# Substitutions in a nanobody directed at thiamine-phosphate synthase

A glutamate on a helix of bacterial thiamine-phosphate synthase sits at the heart of the site examined here, with lysines and a tyrosine beside it and glycine-containing loops nearby. The binder is a nanobody (VHH) of 115 residues. All structures and changes in binding come from computation, and none has been measured.

Target sequence: MFDLKKLIEKEKFVLYVVTDDKFLPQSAGRKDISKIKEIVRRCKDGGVKILQYRAKKLDMFIQLKQAEEMKYECEKEGIFFFVNDRADLAYIIGENKIHIGQEDIPPEKLKEKFNDFIIGLSTHNIRQVKDAMKKKHLLNYISFGPIFKTKTKENPYPTTGIENLKRAIKLSDLPVVAIGGINYDNIDKVVKASARAVAVISYILENPKEIEKRSQKLIKKALENMS

Starting nanobody: QVQLVESGGGLVQAGGSLRLSCAASGFTISGEAMAWYRQAPGKEREWVAAILSRSGRTKYADSVKGRFTISRDNAKNTVYLQMNSLKPEDTAVYYCYVLYDGEYWGQGTQVTVSA

Co-folded model of the target and the binder:
């Protein structure tokens, strides 16, 4: 069973990659499915430990085929796989690891129906972190962000900055995944704030041929700046 | 903690069969992603067969499709690899693998297939 706390203890630092429609193939054809396989292999070689399938705009049958293939390749390569938002998609492909946001079906309701679901929850401010701690027995981890400005996601929330990241980590009894605008130039600030799991979208995925190298550089810089 | 112990390896003639066992302790295998890998001398470790998490679907490397079957017995907390129609190129150390709260490997069991 996936346990982010234990994974962090084992690996010291965890790189978590999240997809986006912008960087996913646009179809479920054979060549585009091959791109899914290649993304996962390069993530593995780069040291990525967790990969989340997140698509907001692709047709559901495309998402189904891409997510199912990504799950297979992740489990073959030793990467933990998460589905973003869609409990129905997760259930249909046989995945029990899901990441949800504040406007998604709440953890209580998911657990009533899907008692074996492993849930990560997005938080965007200290109040939401405190609220998540009231239901921490339903959650595996929380994410906290956006830490820095980013163009990748629609973003109704202001940036939190590093000081609020420090506060979130201090308040949380669960592992905290820092997310939002994180790249090579600022990862040092994130790990110095005591983050030990970091989620990235564009820095890793915007250039598919560079996934392995960028992941390795990011992890190396994180490890060098932890103390 | 989490441990995987392989057994059932040995020397067998080409065309023969072996069944490998992987006894798991420190976790329950039900619903977990589990696999067999192998490593021949001087080669990289290669994936052989897997059971996907939750769905329980099985997948196989092309080189073993139709000859090898991965299965599990949840009551015994054990994963199996049934290897039929063995070939000399199947000679390797076979490793059990689980993706649980991290990656875990067994110690390996030697399979030697003679001509």
């Amino acid at each position: 069973m996936f346990d982010l706390k234990k994974l962090i203890e084992k690996e010291k630092f965890v790189l978590y990659v999240v997809t986006d429609d912008k960087f996913l193939p646009q179809s479920a054809g054979r060549k585009d499915i091959s791109k899914i396989k290649e993304i996962v292999r390069r993530c593995k070689d780069g040291g990525v430990k967790i990969l989340q399938y997140r698509a907001k705009k692709l047709d559901m049958f495309i998402q189904l085929k891409q997510a199912e293939e990504m799950k297979y390749e992740c489990e073959k390569e030793g990467i933990f796989f998460f589905v973003n938002d869609r409990a129905d998609l997760a259930y249909i492909i046989g995945e029990n690891k899901i990441h949800i946001g504040q406007e998604d079906i709440p953890p209580e309701k998911l657990k009533e129906k899907f008692n074996d679901f492993i849930i990560g929850l997005s938080t965007h401010n200290i109040r939401q972190v405190k609220d998540a701690m009231k239901k921490k027995h339903l959650l595996n981890y929380i994410s906290f962000g956006p830490i820095f400005k980013t163009k990748t996601k629609e973003n109704p929330y202001p940036t939190t900055g590093i000081e609020n990241l420090k506060r979130a980590i201090k308040l949380s009894d669960l592992p905290v995944v820092a997310i939002g605008g994180i790249n090579y130039d600022n990862i040092d600030k994130v790990v110095k704030a005591s983050a030990r799991a970091v989620a990235v979208i564009s820095y890793i995925l915007e250039n598919p041929k560079e996934i392995e190298k960028r992941s390795q550089k990011l992890i190396k810089k994180a490890l060098e700046n932890m103390s | 903690q989490v441990q995987l112990v392989e057994s059932g390896g040995g020397l067998v003639q080409a065309g023969g069969s072996l069944r490998l066992s992987c006894a798991a302790s420190g976790f329950t295998i039900s619903g977990e992603a589990m696999a067999w890998y192998r490593q021949a001398p001087g080669k990289e470790r290669e994936w052989v067969a897997a059971i996907l998490s939750r769905s329980g679907r099985t997948k196989y490397a092309d080189s073993v499709k139709g000859r090898f079957t991965i299965s599990r017995d949840n009551a015994k907390n054990t994963v199996y690899l049934q290897m039929n129609s063995l070939k000399p190129e199947d000679t390797a150390v076979y490793y059990c693998y689980v993706l649980y709260d991290g990656e875990y490997w067994g110690q390996g069991t030697q399979v030697t297939v003679s001509a």

Residues are numbered sequentially along each chain, without an antibody numbering scheme. In the starting model, the central glutamate, Glu75, lies against nanobody Ala33 in CDR1 and hydrogen-bonds to Ser53 in CDR2. Also in CDR2, Arg54 and Arg57 form salt bridges with target Asp116 and Glu68, respectively. CDR3 meets target Gly78, Phe80 and the N-terminal segment, while framework residues Tyr37 and Trp47 contact target Lys76. Each step modifies the incumbent, the best design so far, and is compared with it.

## 1. Arg57 to Met and Tyr100 to Leu

Substituting Arg57 to Met in CDR2 and Tyr100 to Leu in CDR3 makes predicted affinity fall sharply. In the incumbent, Arg57 pairs with target Glu68 and Tyr100 rests against target Met1. The variant cannot be placed reliably on the target, so its contacts are unknown. Neutral methionine cannot keep the salt bridge, which is a plausible cost, but losing the tyrosine ring may also matter. The starting design remains the incumbent.

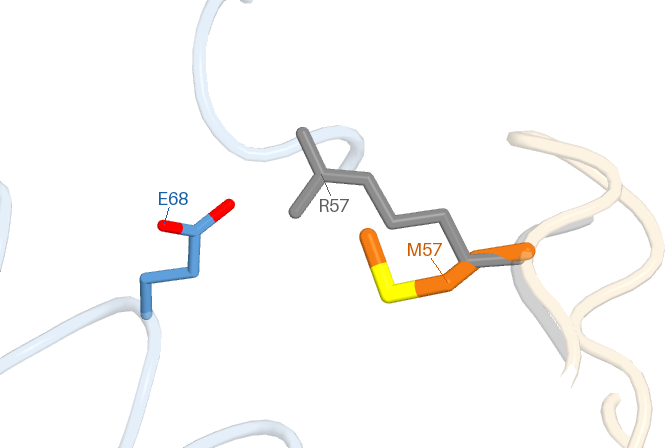
Arg57 to Met is shown near target Glu68, with the variant laid onto the earlier design's pose, the old side chain gray, the new one orange and the target residue blue. The close-ups each come from a single predicted structure, whose polar contacts are dashed; the description keeps to bonds found in a majority of the models.

## 2. Ser53 to Pro and Leu99 to Trp

The combination of Ser53 to Pro in CDR2 and Leu99 to Trp in CDR3 is computed to be strongly unfavorable. Ser53 hydrogen-bonds to target Lys71 and Glu75, engaging the latter through its backbone too, and Leu99 sits against target Gly78 and Phe80. No dependable binding arrangement emerges for the variant. Proline lacks both the hydroxyl and the backbone NH of serine, and tryptophan may be too bulky for the leucine's place. Either could be responsible, and neither is kept.

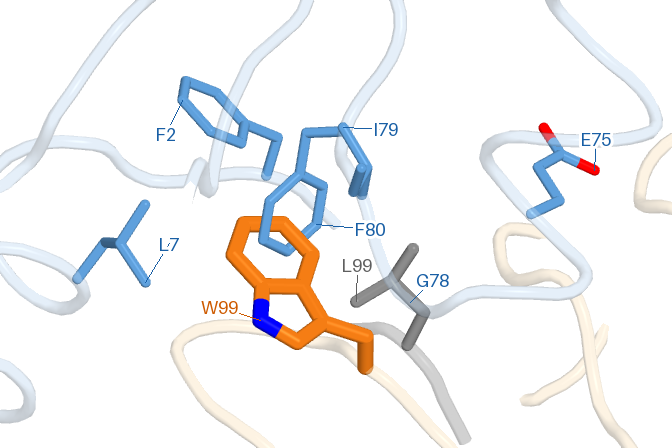
Leu99 to Trp is overlaid on the earlier pose, among target Phe2, Leu7, Glu75, Gly78, Ile79 and Phe80.

## 3. Arg54 to Ala

With Arg54 to Ala alone, predicted affinity falls steeply. This CDR2 arginine lies along target loop residues Gly94, Glu95 and Asn96 and forms a salt bridge with Asp116. Alanine has neither the reach nor the charge to do the same, and the variant's position becomes uncertain. The loop contact, the salt bridge or both appear to help anchor the nanobody, and Arg54 stays.

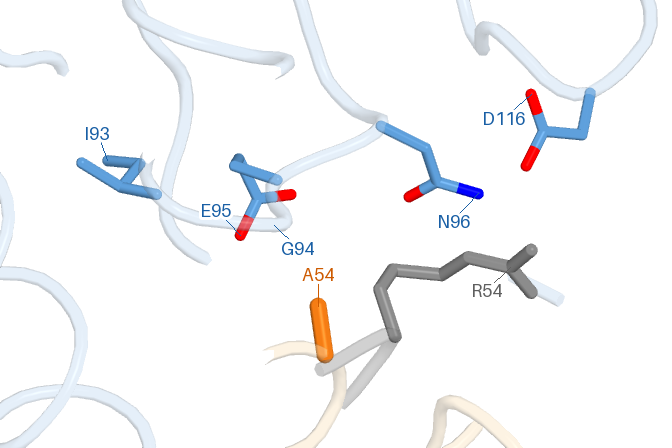
Arg54 to Ala is shown with target Ile93, Gly94, Glu95, Asn96 and Asp116.

## 4. Leu99 to Glu

Leu99 to Glu is computed to be highly unfavorable. Leucine supplies a nonpolar surface to target Gly78 and Phe80, whereas the glutamate variant yields no trustworthy complex. A likely reason is the cost of removing water from a carboxylate beside a phenyl ring, perhaps with added repulsion from target Glu75. The incumbent is unchanged.

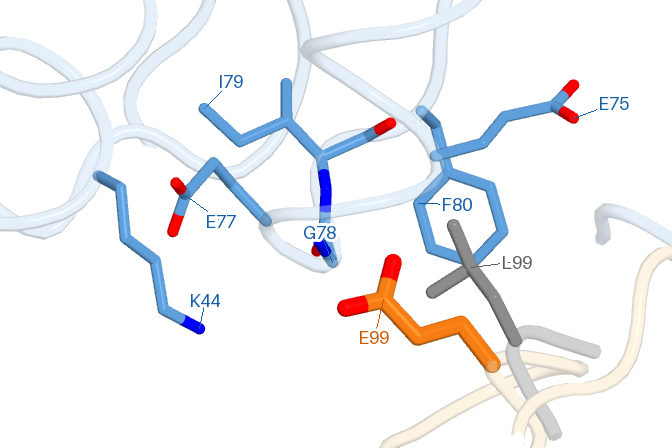
Leu99 to Glu is superimposed on the earlier pose, near target Lys44, Glu75, Glu77, Gly78 and Phe80.

## 5. Ala33 to Gly and Asp101 to Gln

When Ala33 to Gly in CDR1 accompanies Asp101 to Gln in CDR3, predicted affinity rises. Without its methyl group, residue 33 only grazes target Glu75. Gln101 gives up the aspartate's salt bridge with target Lys6 but still lies against that lysine, adds contact with Asp3 and hydrogen-bonds to the backbone of Met1. A longer, neutral amide may suit a segment that carries both charges, although its contribution cannot be separated from that of the glycine. Both substitutions enter the incumbent.

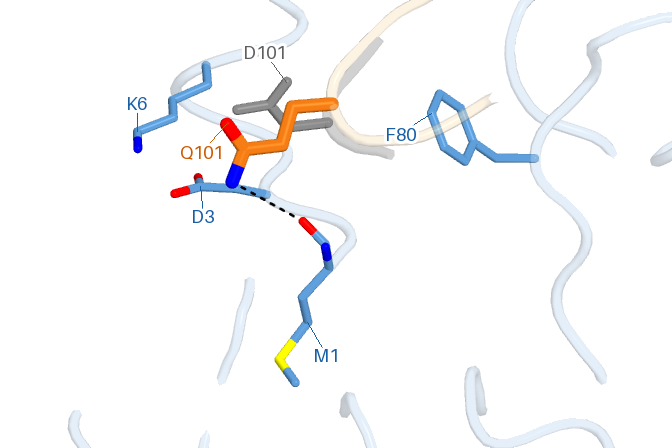
Asp101 to Gln is shown with target Met1, Asp3, Lys6 and Phe80.

## 6. Arg54 to Leu and Glu103 to Arg

Arg54 to Leu, together with Glu103 to Arg in CDR3, brings a large fall in predicted affinity. Each original residue forms a salt bridge, Arg54 with target Asp116 and Glu103 with target Lys44. Leucine removes the charge from the first pairing, and arginine would bring like charges together at the second. The variant has no well-defined placement, and the share of each substitution is unresolved. Both are discarded.

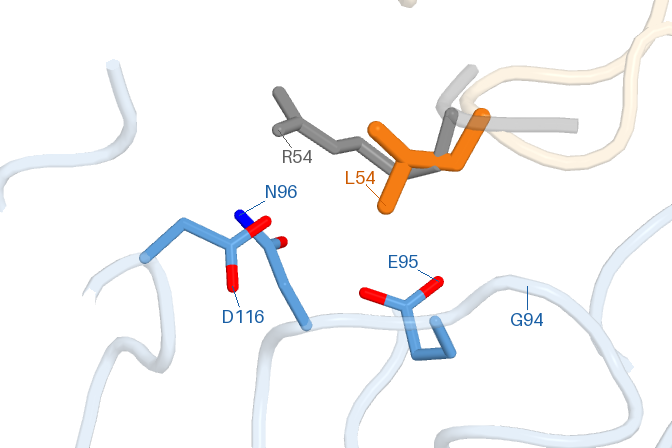
Arg54 to Leu appears beside target Gly94, Glu95, Asn96 and Asp116.

## 7. Arg54 to Tyr

Arg54 to Tyr is computed to be favorable. In the incumbent, the arginine touches target Gly94 and Asn96 and pairs with Asp116. Tyrosine spreads across Gly94, Glu95, Asn96 and Asp116 and replaces the salt bridge with a hydrogen bond. Nearby, nanobody Ser55 gains contact with target Gly94, including a hydrogen bond between their backbones, and the Ser53 backbone gains a hydrogen bond to target Lys71.

Position 54 therefore does not need a positive charge. Taken with the alanine and leucine variants, the result suggests a preference for a long side chain that covers the loop and offers Asp116 a hydrogen-bond donor. Tyr54 is carried forward.

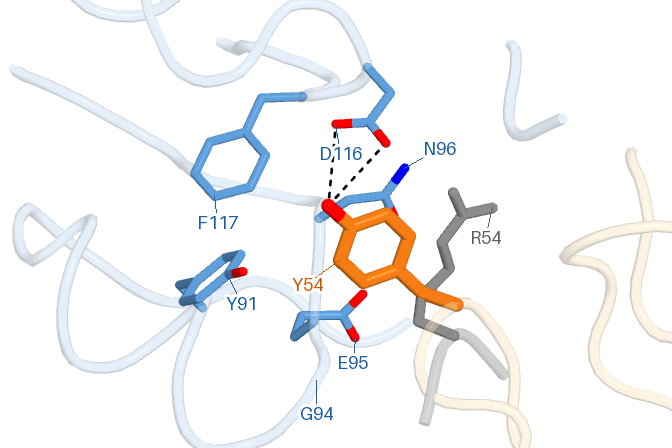
Arg54 to Tyr is shown among target Tyr91, Gly94, Glu95, Asn96, Asp116 and Phe117.

## 8. Leu99 to Ile

On substituting Leu99 to Ile, predicted affinity falls sharply. Leucine at this stage fits against target Gly78, Ile79 and Phe80, while its isomer leaves the complex poorly defined. The two are alike in size and hydrophobicity, so shape is the probable cause. Isoleucine branches next to the backbone, which may disturb either the fit or the conformation of CDR3. Leu99 is retained.

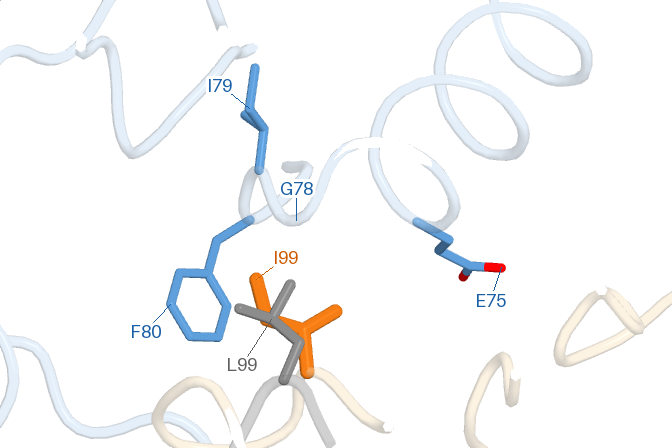
Leu99 to Ile is drawn with target Glu75, Gly78, Ile79 and Phe80.

## 9. Gly33 to Tyr

Gly33 to Tyr produces a rise in predicted affinity. Where glycine scarcely reaches target Glu75, tyrosine rests against it, plausibly filling space beside the helix. Elsewhere, nanobody Glu103 gains contact with target Gly78, while Leu52 eases away from target Glu75 and Leu99 from target Ile79. The gains appear to outweigh these losses, and Tyr33 joins the incumbent.

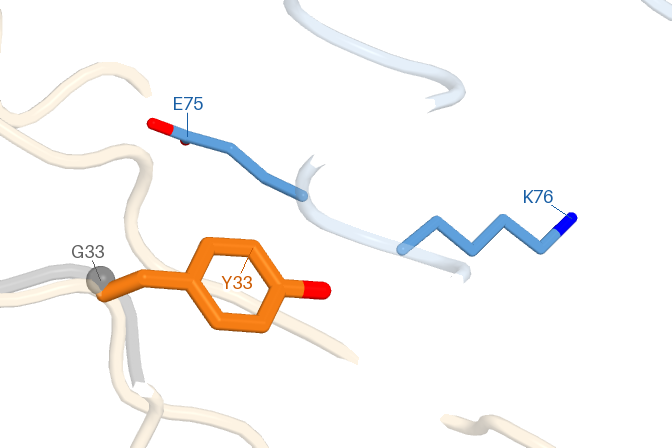
Gly33 to Tyr is shown next to target Glu75 and Lys76.

## 10. Tyr33 to Arg

Tyr33 to Arg is computed to be strongly unfavorable. The ring that lies against target Glu75 is removed, and no reliable complex is obtained. Arginine might seem a natural partner for glutamate, but the same helix carries Lys71 and Lys76, which could repel it. A flexible, charged chain may also fill the space less well than a ring. The incumbent keeps Tyr33.

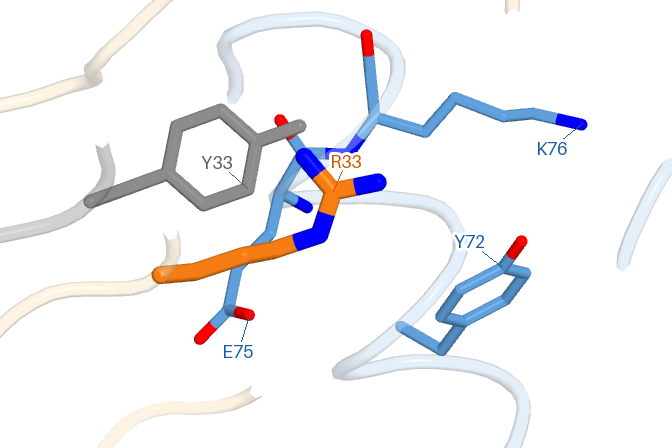
Tyr33 to Arg appears with target Tyr72, Glu75 and Lys76.

## 11. Ser30 to Arg and Leu52 to Gln

With Ser30 to Arg in CDR1 and Leu52 to Gln in CDR2, predicted affinity rises. Leu52 only brushes target Tyr72 and Glu75, whereas Gln52 settles against Lys71. Nanobody Arg57 also gains a hydrogen bond to the backbone of target Ile93. A polar amide may suit this charged helix face better than leucine does. Residue 30 makes no persistent target contact in either form, so any part it plays is not explained by contacts. The substitutions are not tested apart, and both are carried forward.

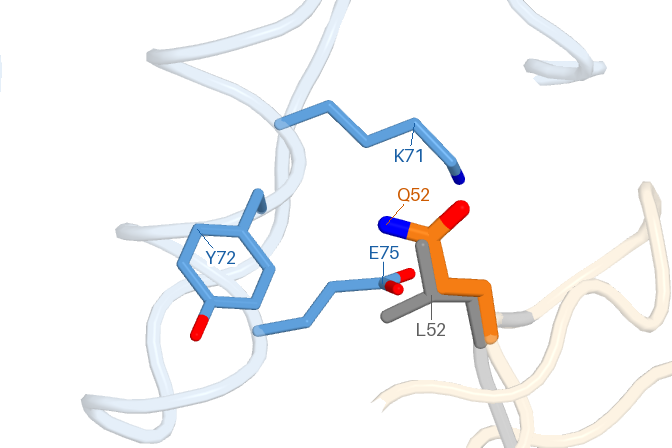
Leu52 to Gln is shown with target Lys71, Tyr72 and Glu75.

## 12. Ser53 to Trp and Arg57 to Ile

Pairing Ser53 to Trp with Arg57 to Ile makes predicted affinity fall steeply. Ser53 uses side chain and backbone to hydrogen-bond to target Lys71 and Glu75. Arg57 pairs with target Glu68 and hydrogen-bonds to the backbone of Ile92 and Ile93. The variant's contacts cannot be assigned, but tryptophan probably crowds the serine's position, and the isoleucine side chain can make none of the arginine's polar interactions. Either could explain the loss, and the incumbent stands.

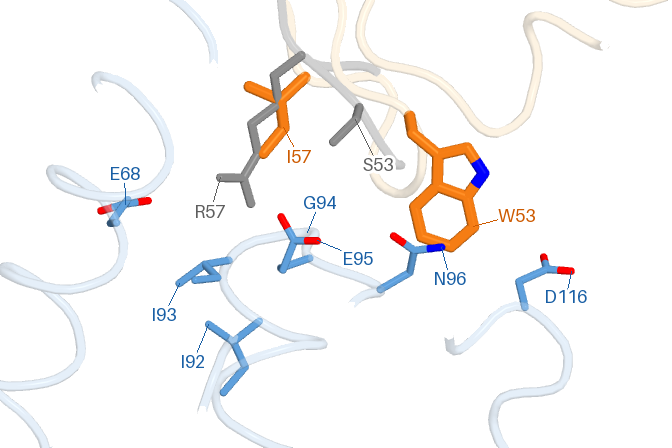
Ser53 to Trp and Arg57 to Ile are drawn with target Glu68, Ile92 through Asn96, and Asp116.

## 13. Tyr54 to Leu and Ser55 to Glu

Tyr54 to Leu with Ser55 to Glu, both in CDR2, is computed to be highly unfavorable. Leu54 still covers target Gly94, Glu95 and Asn96 but no longer engages Asp116. Glu55 stays against target Gly94 without the backbone hydrogen bond. The losses extend to the target helix, where Lys71 loses its contact with nanobody Gln52 and its bond to the Ser53 backbone, and Glu68 loses its salt bridge with Arg57. Covering the loop seems insufficient without these polar links, though neither substitution can be singled out. Tyr54 and Ser55 remain.

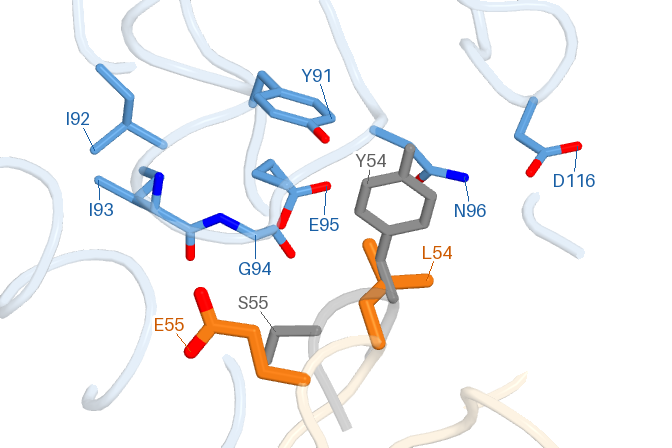
Tyr54 to Leu and Ser55 to Glu are shown with target Tyr91 through Asn96 and Asp116.

## 14. Tyr97 to Arg and Leu99 to Asp

After Tyr97 to Arg and Leu99 to Asp in CDR3, predicted affinity falls by a wide margin. Tyr97 has only glancing contact with target Glu75 and Gly78, while Leu99 lies against Gly78 and Phe80. The variant finds no convincing orientation. Aspartate probably meets the same difficulty as glutamate in step 4, although the arginine may contribute. Neither is adopted.

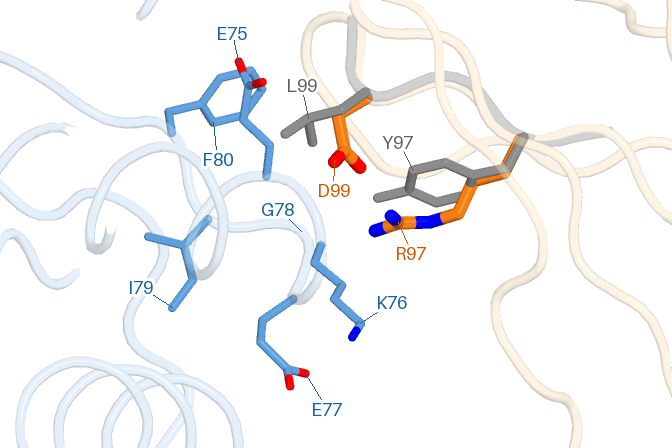
Tyr97 to Arg and Leu99 to Asp are laid onto the earlier pose, beside target Glu75 through Phe80.

## Final design and preferences of the site

The best design overall is the incumbent from step 11, which differs from the start by Ser30 to Arg, Ala33 to Tyr, Leu52 to Gln, Arg54 to Tyr and Asp101 to Gln. Its predicted affinity is far higher than that of the starting nanobody, and its interface is modelled with confidence.

Final nanobody: QVQLVESGGGLVQAGGSLRLSCAASGFTIRGEYMAWYRQAPGKEREWVAAIQSYSGRTKYADSVKGRFTISRDNAKNTVYLQMNSLKPEDTAVYYCYVLYQGEYWGQGTQVTVSA

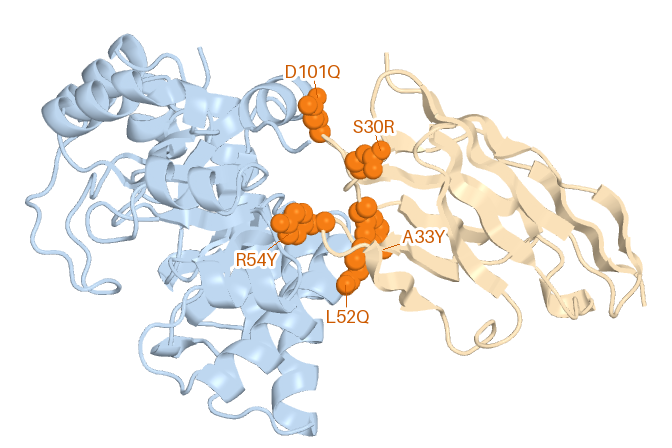
The whole final complex is shown with the target pale blue, the nanobody pale orange and the side chains that differ from the start as orange spheres.

The predictions favor an interface carried by CDR2 and Leu99, with support from position 33. Single substitutions give the clearest evidence. Position 54 favors a long hydrogen-bond donor that covers the target's Gly94 loop and reaches Asp116, with tyrosine ahead of arginine. Position 99 favors leucine against target Gly78 and Phe80, and position 33 favors a tyrosine ring against target Glu75.

Paired substitutions give more tentative support to a small, hydrogen-bonding serine at 53, serine at 55, an arginine at 57 facing target Glu68, a glutamate at 103 facing target Lys44, and neutral amides at 52 and 101. The predictions argue against alanine at 54, arginine at 33, and an acidic residue or even isoleucine at 99. They also disfavor combinations that trade the polar side chains of CDR2 positions 53, 54 and 57 for nonpolar ones.